# A nanobody interface with a pyridoxamine 5'-phosphate oxidase family protein

The starting design was a 126-residue nanobody (VHH), and its target was a pyridoxamine 5'-phosphate oxidase family protein from Nitriliruptor sp. Every structure and binding effect described here was computed, not measured.

Target sequence: MMHRAARTDHARSRDLASARHLGSAAPRLPSRTPNEAGGMGRLSMTSAELDGFFHEERVLRLATLDDEGWPAVAPVWFVWFDGAFWVWNLERAKRTPRLRAGTRCAFTVDAGVEYVELRGASGRLRATFIAEQDVPHEVRTGFSRKYLHTDEPLQPADHHAWIRFDPLTMASWDFRKQAA

Starting binder sequence: EVQLQASGGGLVQAGGSLRLSCAASGRTSQIYRMAWFRQAPGKEREFVTAILVLEGPTSYTDSVKGRFTISRDNAKNTVYLEMNSLKPEDTAVYYCATAFPEYPGPREDEDAYDYWGQGTQVTVSS

In silico complex, binder last:
Amino acid sequence: MMHRAARTDHARSRDLASARHLGSAAPRLPSRTPNEAGGMGRLSMTSAELDGFFHEERVLRLATLDDEGWPAVAPVWFVWFDGAFWVWNLERAKRTPRLRAGTRCAFTVDAGVEYVELRGASGRLRATFIAEQDVPHEVRTGFSRKYLHTDEPLQPADHHAWIRFDPLTMASWDFRKQAA
Amino acid sequence: EVQLQASGGGLVQAGGSLRLSCAASGRTSQIYRMAWFRQAPGKEREFVTAILVLEGPTSYTDSVKGRFTISRDNAKNTVYLEMNSLKPEDTAVYYCATAFPEYPGPREDEDAYDYWGQGTQVTVSS
Repeated sequence: MMHRAARTDHARSRDLASARHLGSAAPRLPSRTPNEAGGMGRLSMTSAELDGFFHEERVLRLATLDDEGWPAVAPVWFVWFDGAFWVWNLERAKRTPRLRAGTRCAFTVDAGVEYVELRGASGRLRATFIAEQDVPHEVRTGFSRKYLHTDEPLQPADHHAWIRFDPLTMASWDFRKQAA
Repeated sequence: EVQLQASGGGLVQAGGSLRLSCAASGRTSQIYRMAWFRQAPGKEREFVTAILVLEGPTSYTDSVKGRFTISRDNAKNTVYLEMNSLKPEDTAVYYCATAFPEYPGPREDEDAYDYWGQGTQVTVSS
């Protein structure tokens, strides 16, 4: 059964019928068929390339919906581990109650300046607040290495909570593959 | 949790100097940013200066640039504020504040800081 997606805003971004009001899977960024030999290379990232990309990139732009329905977008730091983004979230941030209520959220991570070097990923997320005893050691040490320049695992703090963001959808691009 | 102890305030003549200290204790290895704010009588608390404790970069509000210097001694978990060429308009209670790591918000925003010291009075006489 085909997933019904709540999409990018354009009909062209959809391979869609009108049945979206019946409940559907989230829309995806443009999907591509595999490129043929001798044609353009595939511009999306493989799982291994995404792992490397999310280990290298430092900022995730997180979108949430406020209580009036406006999108709110803010940068966050993150660790990529176990197929998810892990965020050490400041409790008093305005996004926190929205995320605890299960409000929809989305992300993008991107890099590059010149067109031929642009790369990134975006998608929809499910947020889960994780109790401190359940946070993997690799997440705590990964955060400390990435942002604090130390191997000591990040310790709990009264004003922070861990959020695991699982991608529900993900599309990616790497325009450097076009030149290869 | 982090506890902050600010000290070094006092009365000084215009043109004089003071050195403030802010000593951190508790969970200090995770402190990302430390800052000084000040509150003059009848005014809102305002940003003075901040330092990224691990990387070192500093920032200053315009009215103190060239006169004030923030520095750190990571071995003592302490930041200092050297205040030179003091003016009567520098009279305020000076508060130190700290933030744990998250994507940094604006350094000047009080909401970017998690824990605050009790403050130390600086009075600059004419």

Numbering runs sequentially along each chain and follows no antibody scheme.

The binder sat mainly on CDR3, the third of its recognition loops. Its Phe100, Pro101, Tyr103 and Pro104 covered a hydrophobic surface around target Trp77 and Trp88, while its Asp114 formed a salt bridge with target Arg92. In CDR1, Arg27 and Gln30 hydrogen-bonded to the backbone of a target loop, at Pro156 and Gln155 respectively. In CDR2, Leu54 rested against target Leu148.

## The CDR3 loop

Of the starting design and the Pro101Ile variant, the better predicted binder was the starting design, which remained the running best. Binder Pro101 had nestled against target Trp88, Phe143 and Leu148. The variant could not be placed reliably, so its contacts were unknown. Isoleucine is also hydrophobic, which suggested that proline's compact ring or its restraint on the backbone mattered here.

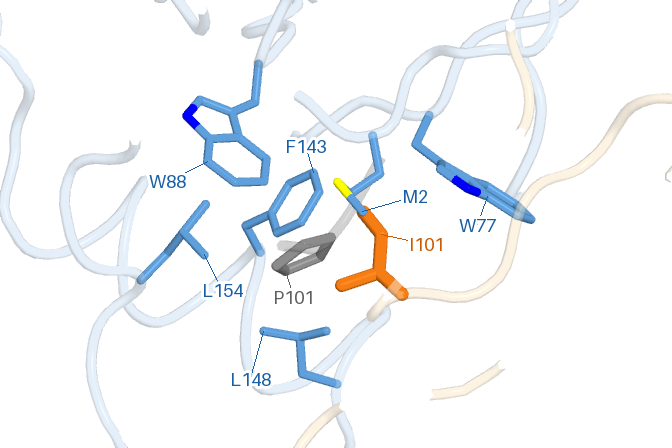
Pro101Ile near target Trp77, Trp88, Phe143 and Leu148, with the old side chain in gray, the new one in orange and target residues in blue. Throughout, dashed lines are the polar contacts of just the one model drawn; the description keeps to bonds found in a majority of the models.

Next came Asp111Ser, predicted to do essentially nothing to binding, and the running best stood. Both residues hydrogen-bonded to target Arg92 through their own backbone, which probably explained why the acidic side chain could be spared. Elsewhere, binder Arg27 lost its packing against target Gln155 without evident cost.

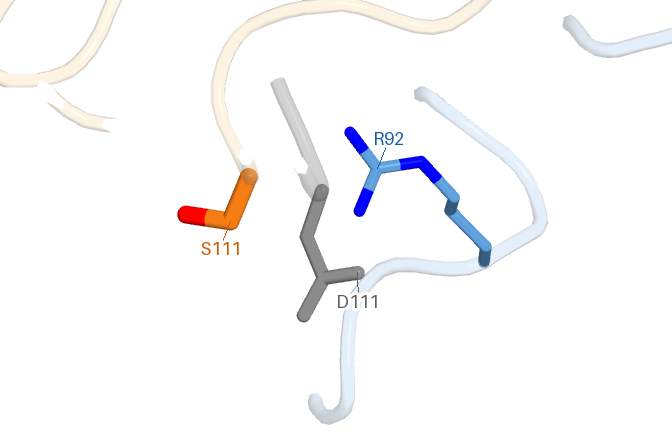
Asp111Ser beside target Arg92.

The modelled interface for Glu102Asp was better than that of the running best, and the replacement was carried forward. Glutamate had leaned on target Leu90, whereas aspartate, one methylene shorter, only grazed target Trp77, Trp88, Leu90, Arg95 and His160. No new close contact explained the gain. One possibility was that drawing a carboxylate back from a hydrophobic surface reduced the cost of stripping water from it.

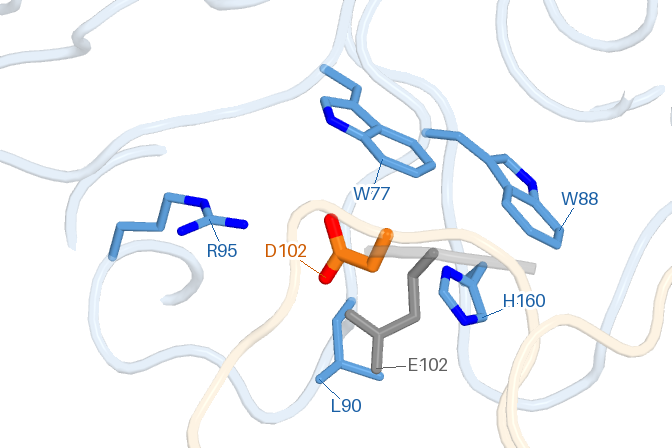
Glu102Asp among target Trp77, Trp88, Leu90, Arg95 and His160.

## CDR1, CDR2 and the approach to target Arg92

Predicted binding after Gln30Asn/Leu54Val/Asp111Glu/Ala112Glu was stronger, and this variant became the running best. In CDR1, Asn30 preserved the packing against target Leu154 and Gln155 and the hydrogen bond to the Gln155 backbone. In CDR2, Val54 touched target His149 as well as Leu148. In CDR3, Glu111 kept the backbone hydrogen bond to target Arg92, and Glu112, like the alanine before it, hardly met that residue.

Binder Tyr32 also gained contact with target Leu148, and binder Phe100 with target His160. The fit seemed to have tightened in several places, but this comparison alone could not credit any one replacement.

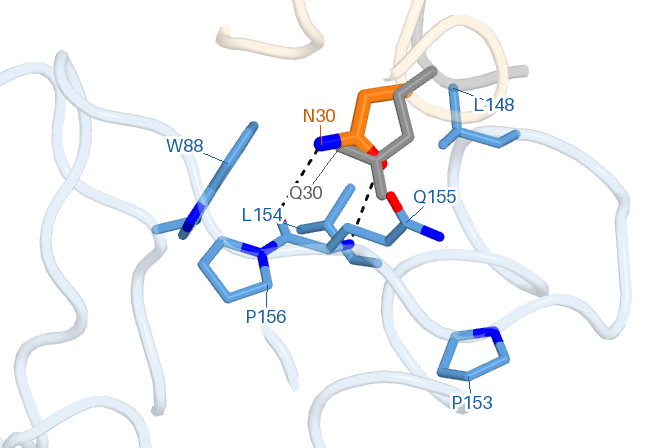
Gln30Asn beside target Pro153, Leu154, Gln155 and Pro156.

The short version for Glu112Asp was worse predicted binding, so Glu112 stayed. Aspartate formed a salt bridge with target Arg92, which glutamate had only brushed, and binder Arg27 and Ser29 gained packing on the target loop. However, binder Phe100 lost target His160, and binder Tyr103 lost target Val76. The new ion pair may have come at the expense of how CDR3 was seated.

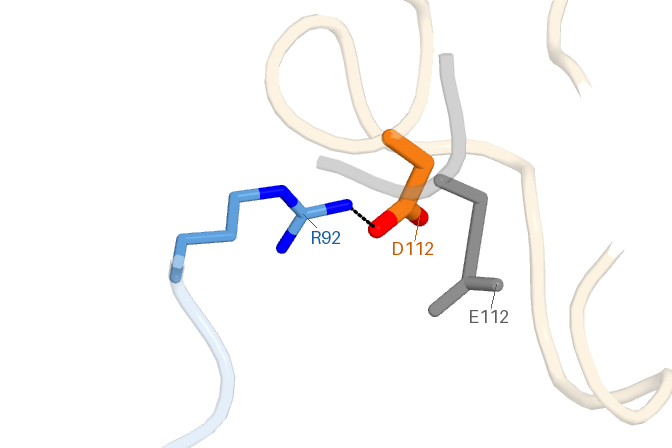
Glu112Asp beside target Arg92.

## CDR3 and the surface around target Val76

With Tyr103Phe in place, the binder was expected to hold the target more loosely, and tyrosine was retained. Both rings lay against target Val59, Pro75, Val76 and Trp77, so the contacts did not explain the difference. Only the hydroxyl had been removed, which implied that it contributed something even on this largely nonpolar patch.

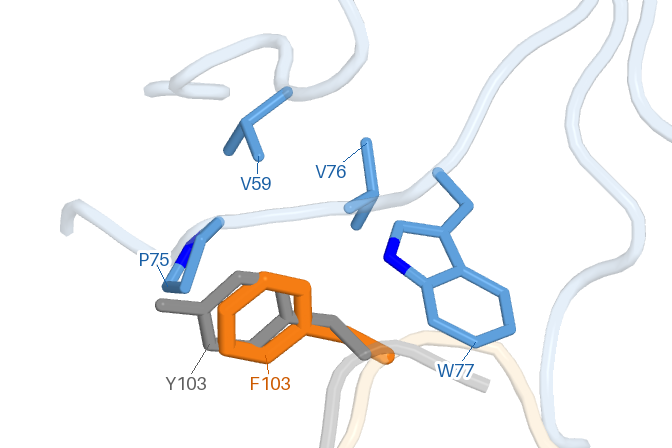
Tyr103Phe against target Val59, Pro75, Val76 and Trp77.

Between the running best and the Tyr103Arg variant, the prediction favored the running best. Arginine gave up the tyrosine's packing and merely skimmed target Trp77. Its neighbors gained contacts, binder Asp102 with target Leu90 and binder Pro104 with target Pro75 and Val76, but these evidently did not compensate. A flexible, charged side chain was probably a poor substitute for a broad ring on this surface.

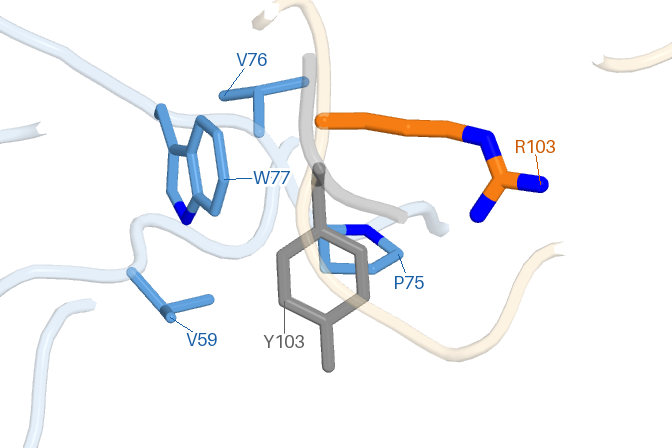
Tyr103Arg with target Val59, Pro75, Val76 and Trp77.

## Along the target loop from His149 to His159

For Arg27Leu in CDR1, the predicted call was greatly reduced binding, and the replacement was dropped. Arginine had hydrogen-bonded to the backbone of target Pro156, which a leucine side chain cannot do. Loss of that bond was a plausible cause, although the variant gave no trustworthy binding geometry in which to check it.

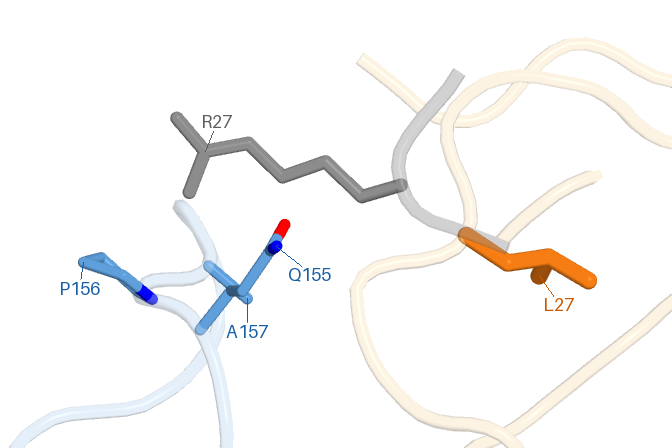
Arg27Leu laid onto the earlier design's pose, near target Gln155, Pro156 and Ala157.

The computed interface for Arg27Lys improved on that of the running best, and this variant took its place. Lysine kept the hydrogen bond to the target Pro156 backbone and added packing against Gln155. Nearby, binder Ser29 gained contact with target Glu152 and a hydrogen bond to Gln155, although binder Phe100 lost target His160. Taken with the leucine result, this suggested that position 27 needed a positively charged hydrogen-bond donor, and that the slimmer one let CDR1 settle better.

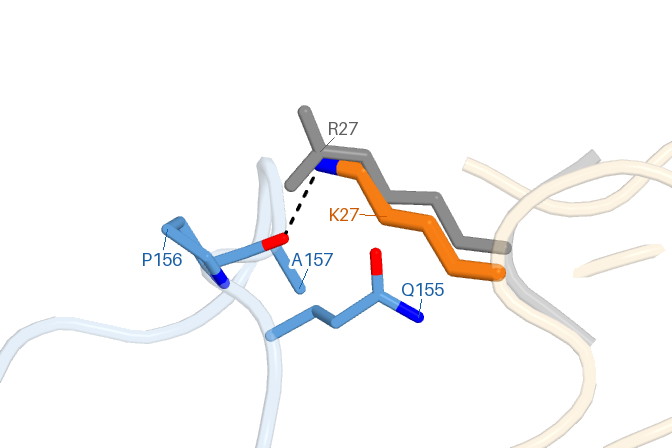
Arg27Lys near target Gln155, Pro156 and Ala157.

Binding after Lys27Gly/Ser29Asn/Asp114Ser/Tyr115Lys was predicted to be much weaker, and none of these replacements was kept. Binder Lys27 and Ser29 had both hydrogen-bonded to the target loop. In CDR3, Asp114 had paired with target Arg92 and rested on His159, while Tyr115 had only light contact with target Ala157 and His159. No dependable pose emerged. Removing the lysine donor and the salt-bridging carboxylate together could have been costly, but the individual effects could not be separated.

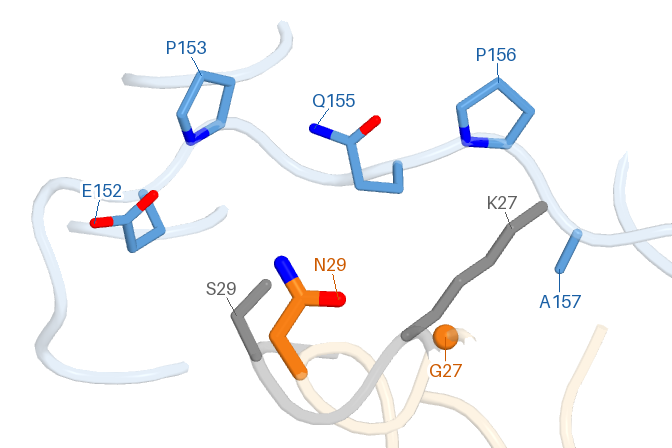
Ser29Asn and Lys27Gly near target Glu152, Pro153, Gln155, Pro156 and Ala157.

In brief, Phe100Glu in CDR3 gave worse predicted binding, and phenylalanine stayed. The ring had lain against target Trp88 and Ala157. Glutamate kept Ala157, touched His159, and hydrogen-bonded to His160 and to the backbone of Asp158 and His159, but it lost Trp88.

The pose also shifted: binder Asn30 gained contacts with target Pro156 and Ala157, while binder Lys27 and Ser29 lost packing. The added polar bonds apparently did not repay the lost aromatic contact and the cost of bringing a charge into the interface.

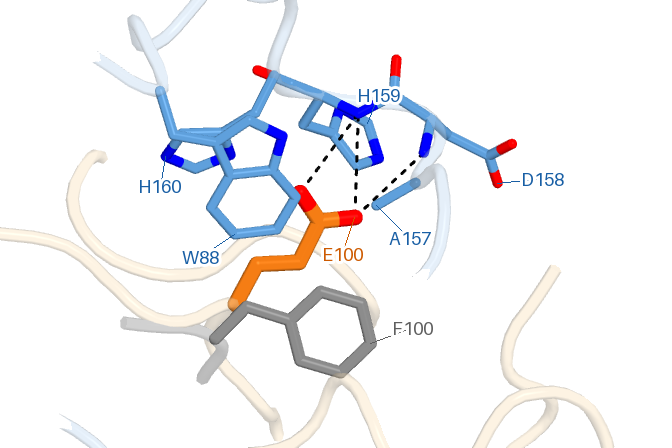
Phe100Glu among target Trp88, Ala157, Asp158, His159 and His160.

Once Ile31Arg was introduced into CDR1, the binder was predicted to bind far more loosely, so Ile31 was retained. Isoleucine had made only glancing contact with target Leu148, and the variant's placement was too uncertain to interpret. A long, charged side chain may have been hard to fit beside that leucine, or isoleucine may have helped to shape CDR1.

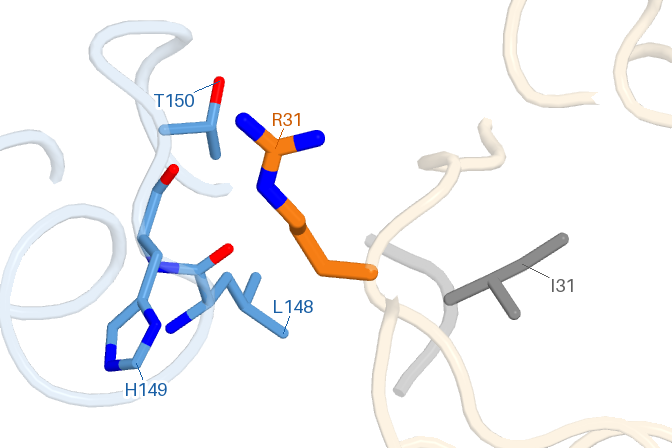
Ile31Arg laid onto the earlier design's pose, near target Leu148, His149 and Thr150.

## The hydrophobic surface and its rim

Of the running best and the Glu111Asp variant, neither was the clearly better predicted binder, and Glu111 remained. The backbone hydrogen bond from this CDR3 position to target Arg92 survived the return to aspartate. As with serine earlier, the main chain seemed to do the work, so Asp111Glu had probably added little to the combined variant that introduced it.

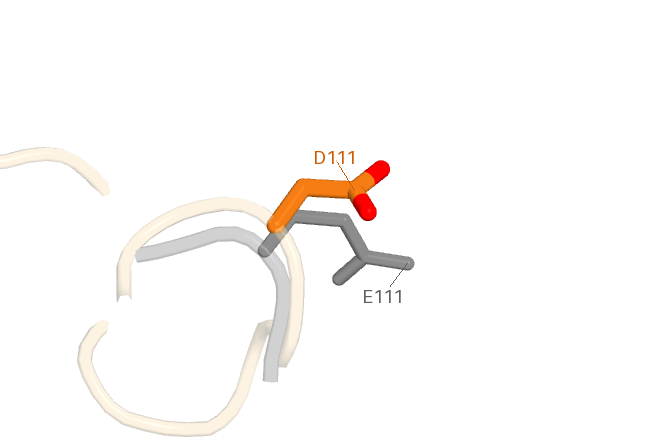
Glu111Asp, with no target residue close enough to be drawn.

Then came Val54Leu in CDR2, predicted to reduce binding sharply, and valine was kept. Leucine still touched target Leu148 but lost His149. Binder Tyr115 gained contact with target His159, but Lys27 lost its packing on target Gln155, and Ser29 lost its hold on both target Glu152 and Gln155.

This reversal isolated one of the earlier combined replacements and showed that valine mattered in the running best. Its shorter side chain plausibly allowed the neighboring CDR1 to lie closer to the target.

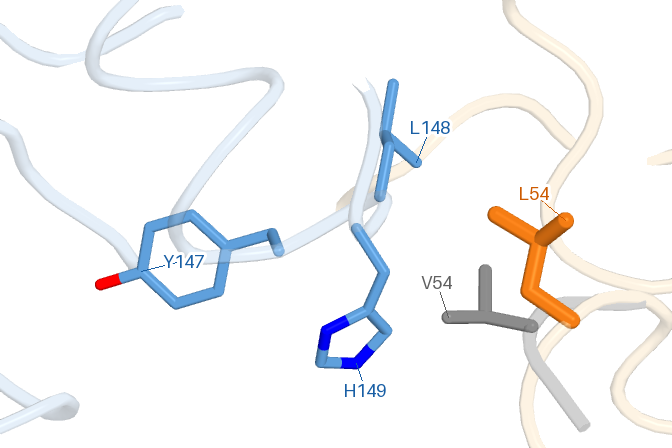
Val54Leu beside target Tyr147, Leu148 and His149.

The predicted interface for Ser29Arg/Tyr32Phe/Phe100Ile/Glu111Ile was far worse than that of the running best, which stood. Binder Ser29 had engaged target Glu152 and Gln155, Tyr32 had covered target Trp77 and Leu148, Phe100 had met target Trp88 and Ala157, and the Glu111 backbone had bonded to target Arg92. The variant found no convincing position on the target. Crowding at position 29 and loss of the ring at 100 were reasonable suspects, but none of these replacements was tested alone.

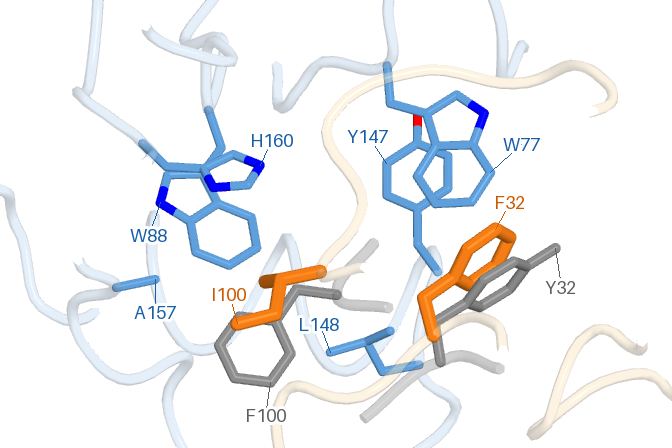
Phe100Ile and Tyr32Phe near target Trp77, Trp88, Leu148 and Ala157.

Modelled binding after Asn30Tyr/Phe100Met/Tyr103Phe/Glu111Gln was much weaker, and the running best was unchanged. Binder Tyr30 and Phe103 reproduced their predecessors' contacts. Met100, however, left target Trp88 and Ala157 for His160, and Gln111 lost the backbone hydrogen bond to target Arg92.

In the shifted pose, the binder Pro101 backbone bonded to target His160, while binder Lys27 and Ser29 lost contacts with the target loop. Tyr103Phe had already been unfavorable alone, but its share of this larger loss was unknown.

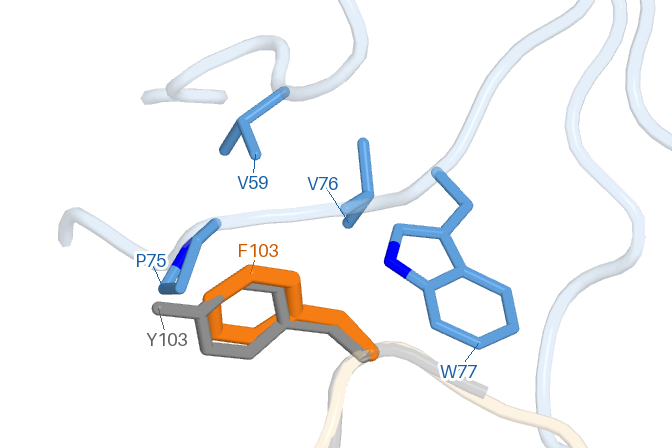
Tyr103Phe in the combined variant, beside target Val59, Pro75, Val76 and Trp77.

## The whole interface

The best design overall was Arg27Lys/Gln30Asn/Leu54Val/Glu102Asp/Asp111Glu/Ala112Glu. It was predicted to bind far better than the starting design, and its interface was modelled with confidence.

Final binder sequence: EVQLQASGGGLVQAGGSLRLSCAASGKTSNIYRMAWFRQAPGKEREFVTAILVVEGPTSYTDSVKGRFTISRDNAKNTVYLEMNSLKPEDTAVYYCATAFPDYPGPREDEEEYDYWGQGTQVTVSS

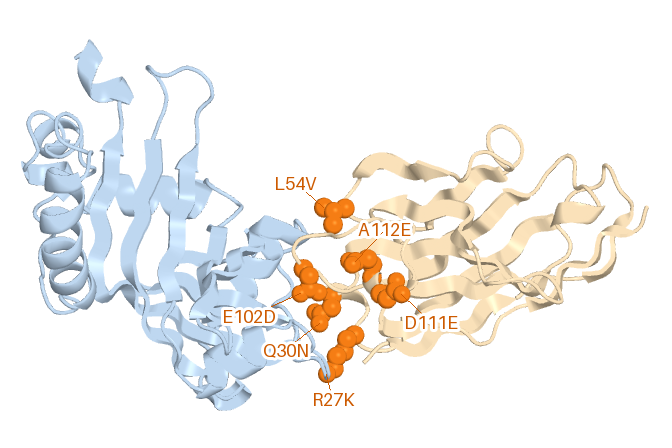
The final complex, with the target in pale blue, the binder in pale orange and side chains that differ from the start as orange spheres.

On the target's hydrophobic surface, the predictions favored rings in the binder: phenylalanine at 100 against Trp88, proline at 101 among Trp77, Trp88, Phe143 and Leu148, and tyrosine at 103 over Val59, Pro75, Val76 and Trp77. Binder Tyr32 and Pro104 completed this cover. Nearby, shorter side chains were preferred, with valine over leucine at 54 and aspartate over glutamate at 102.

Around that surface, the favored design used polar contacts. Lysine at binder position 27 bonded to the target loop's backbone, supported by Ser29 and Asn30, while binder Asp114 and the backbone at 111 held target Arg92. Position 111 accepted aspartate, glutamate or serine.

The predictions argued against leucine at binder position 27, arginine at 31, glutamate at 100, isoleucine at 101, phenylalanine or arginine at 103, and aspartate at 112. More broadly, they favored keeping the binder's rings seated on the hydrophobic surface over trading that packing for an extra salt bridge or hydrogen bond.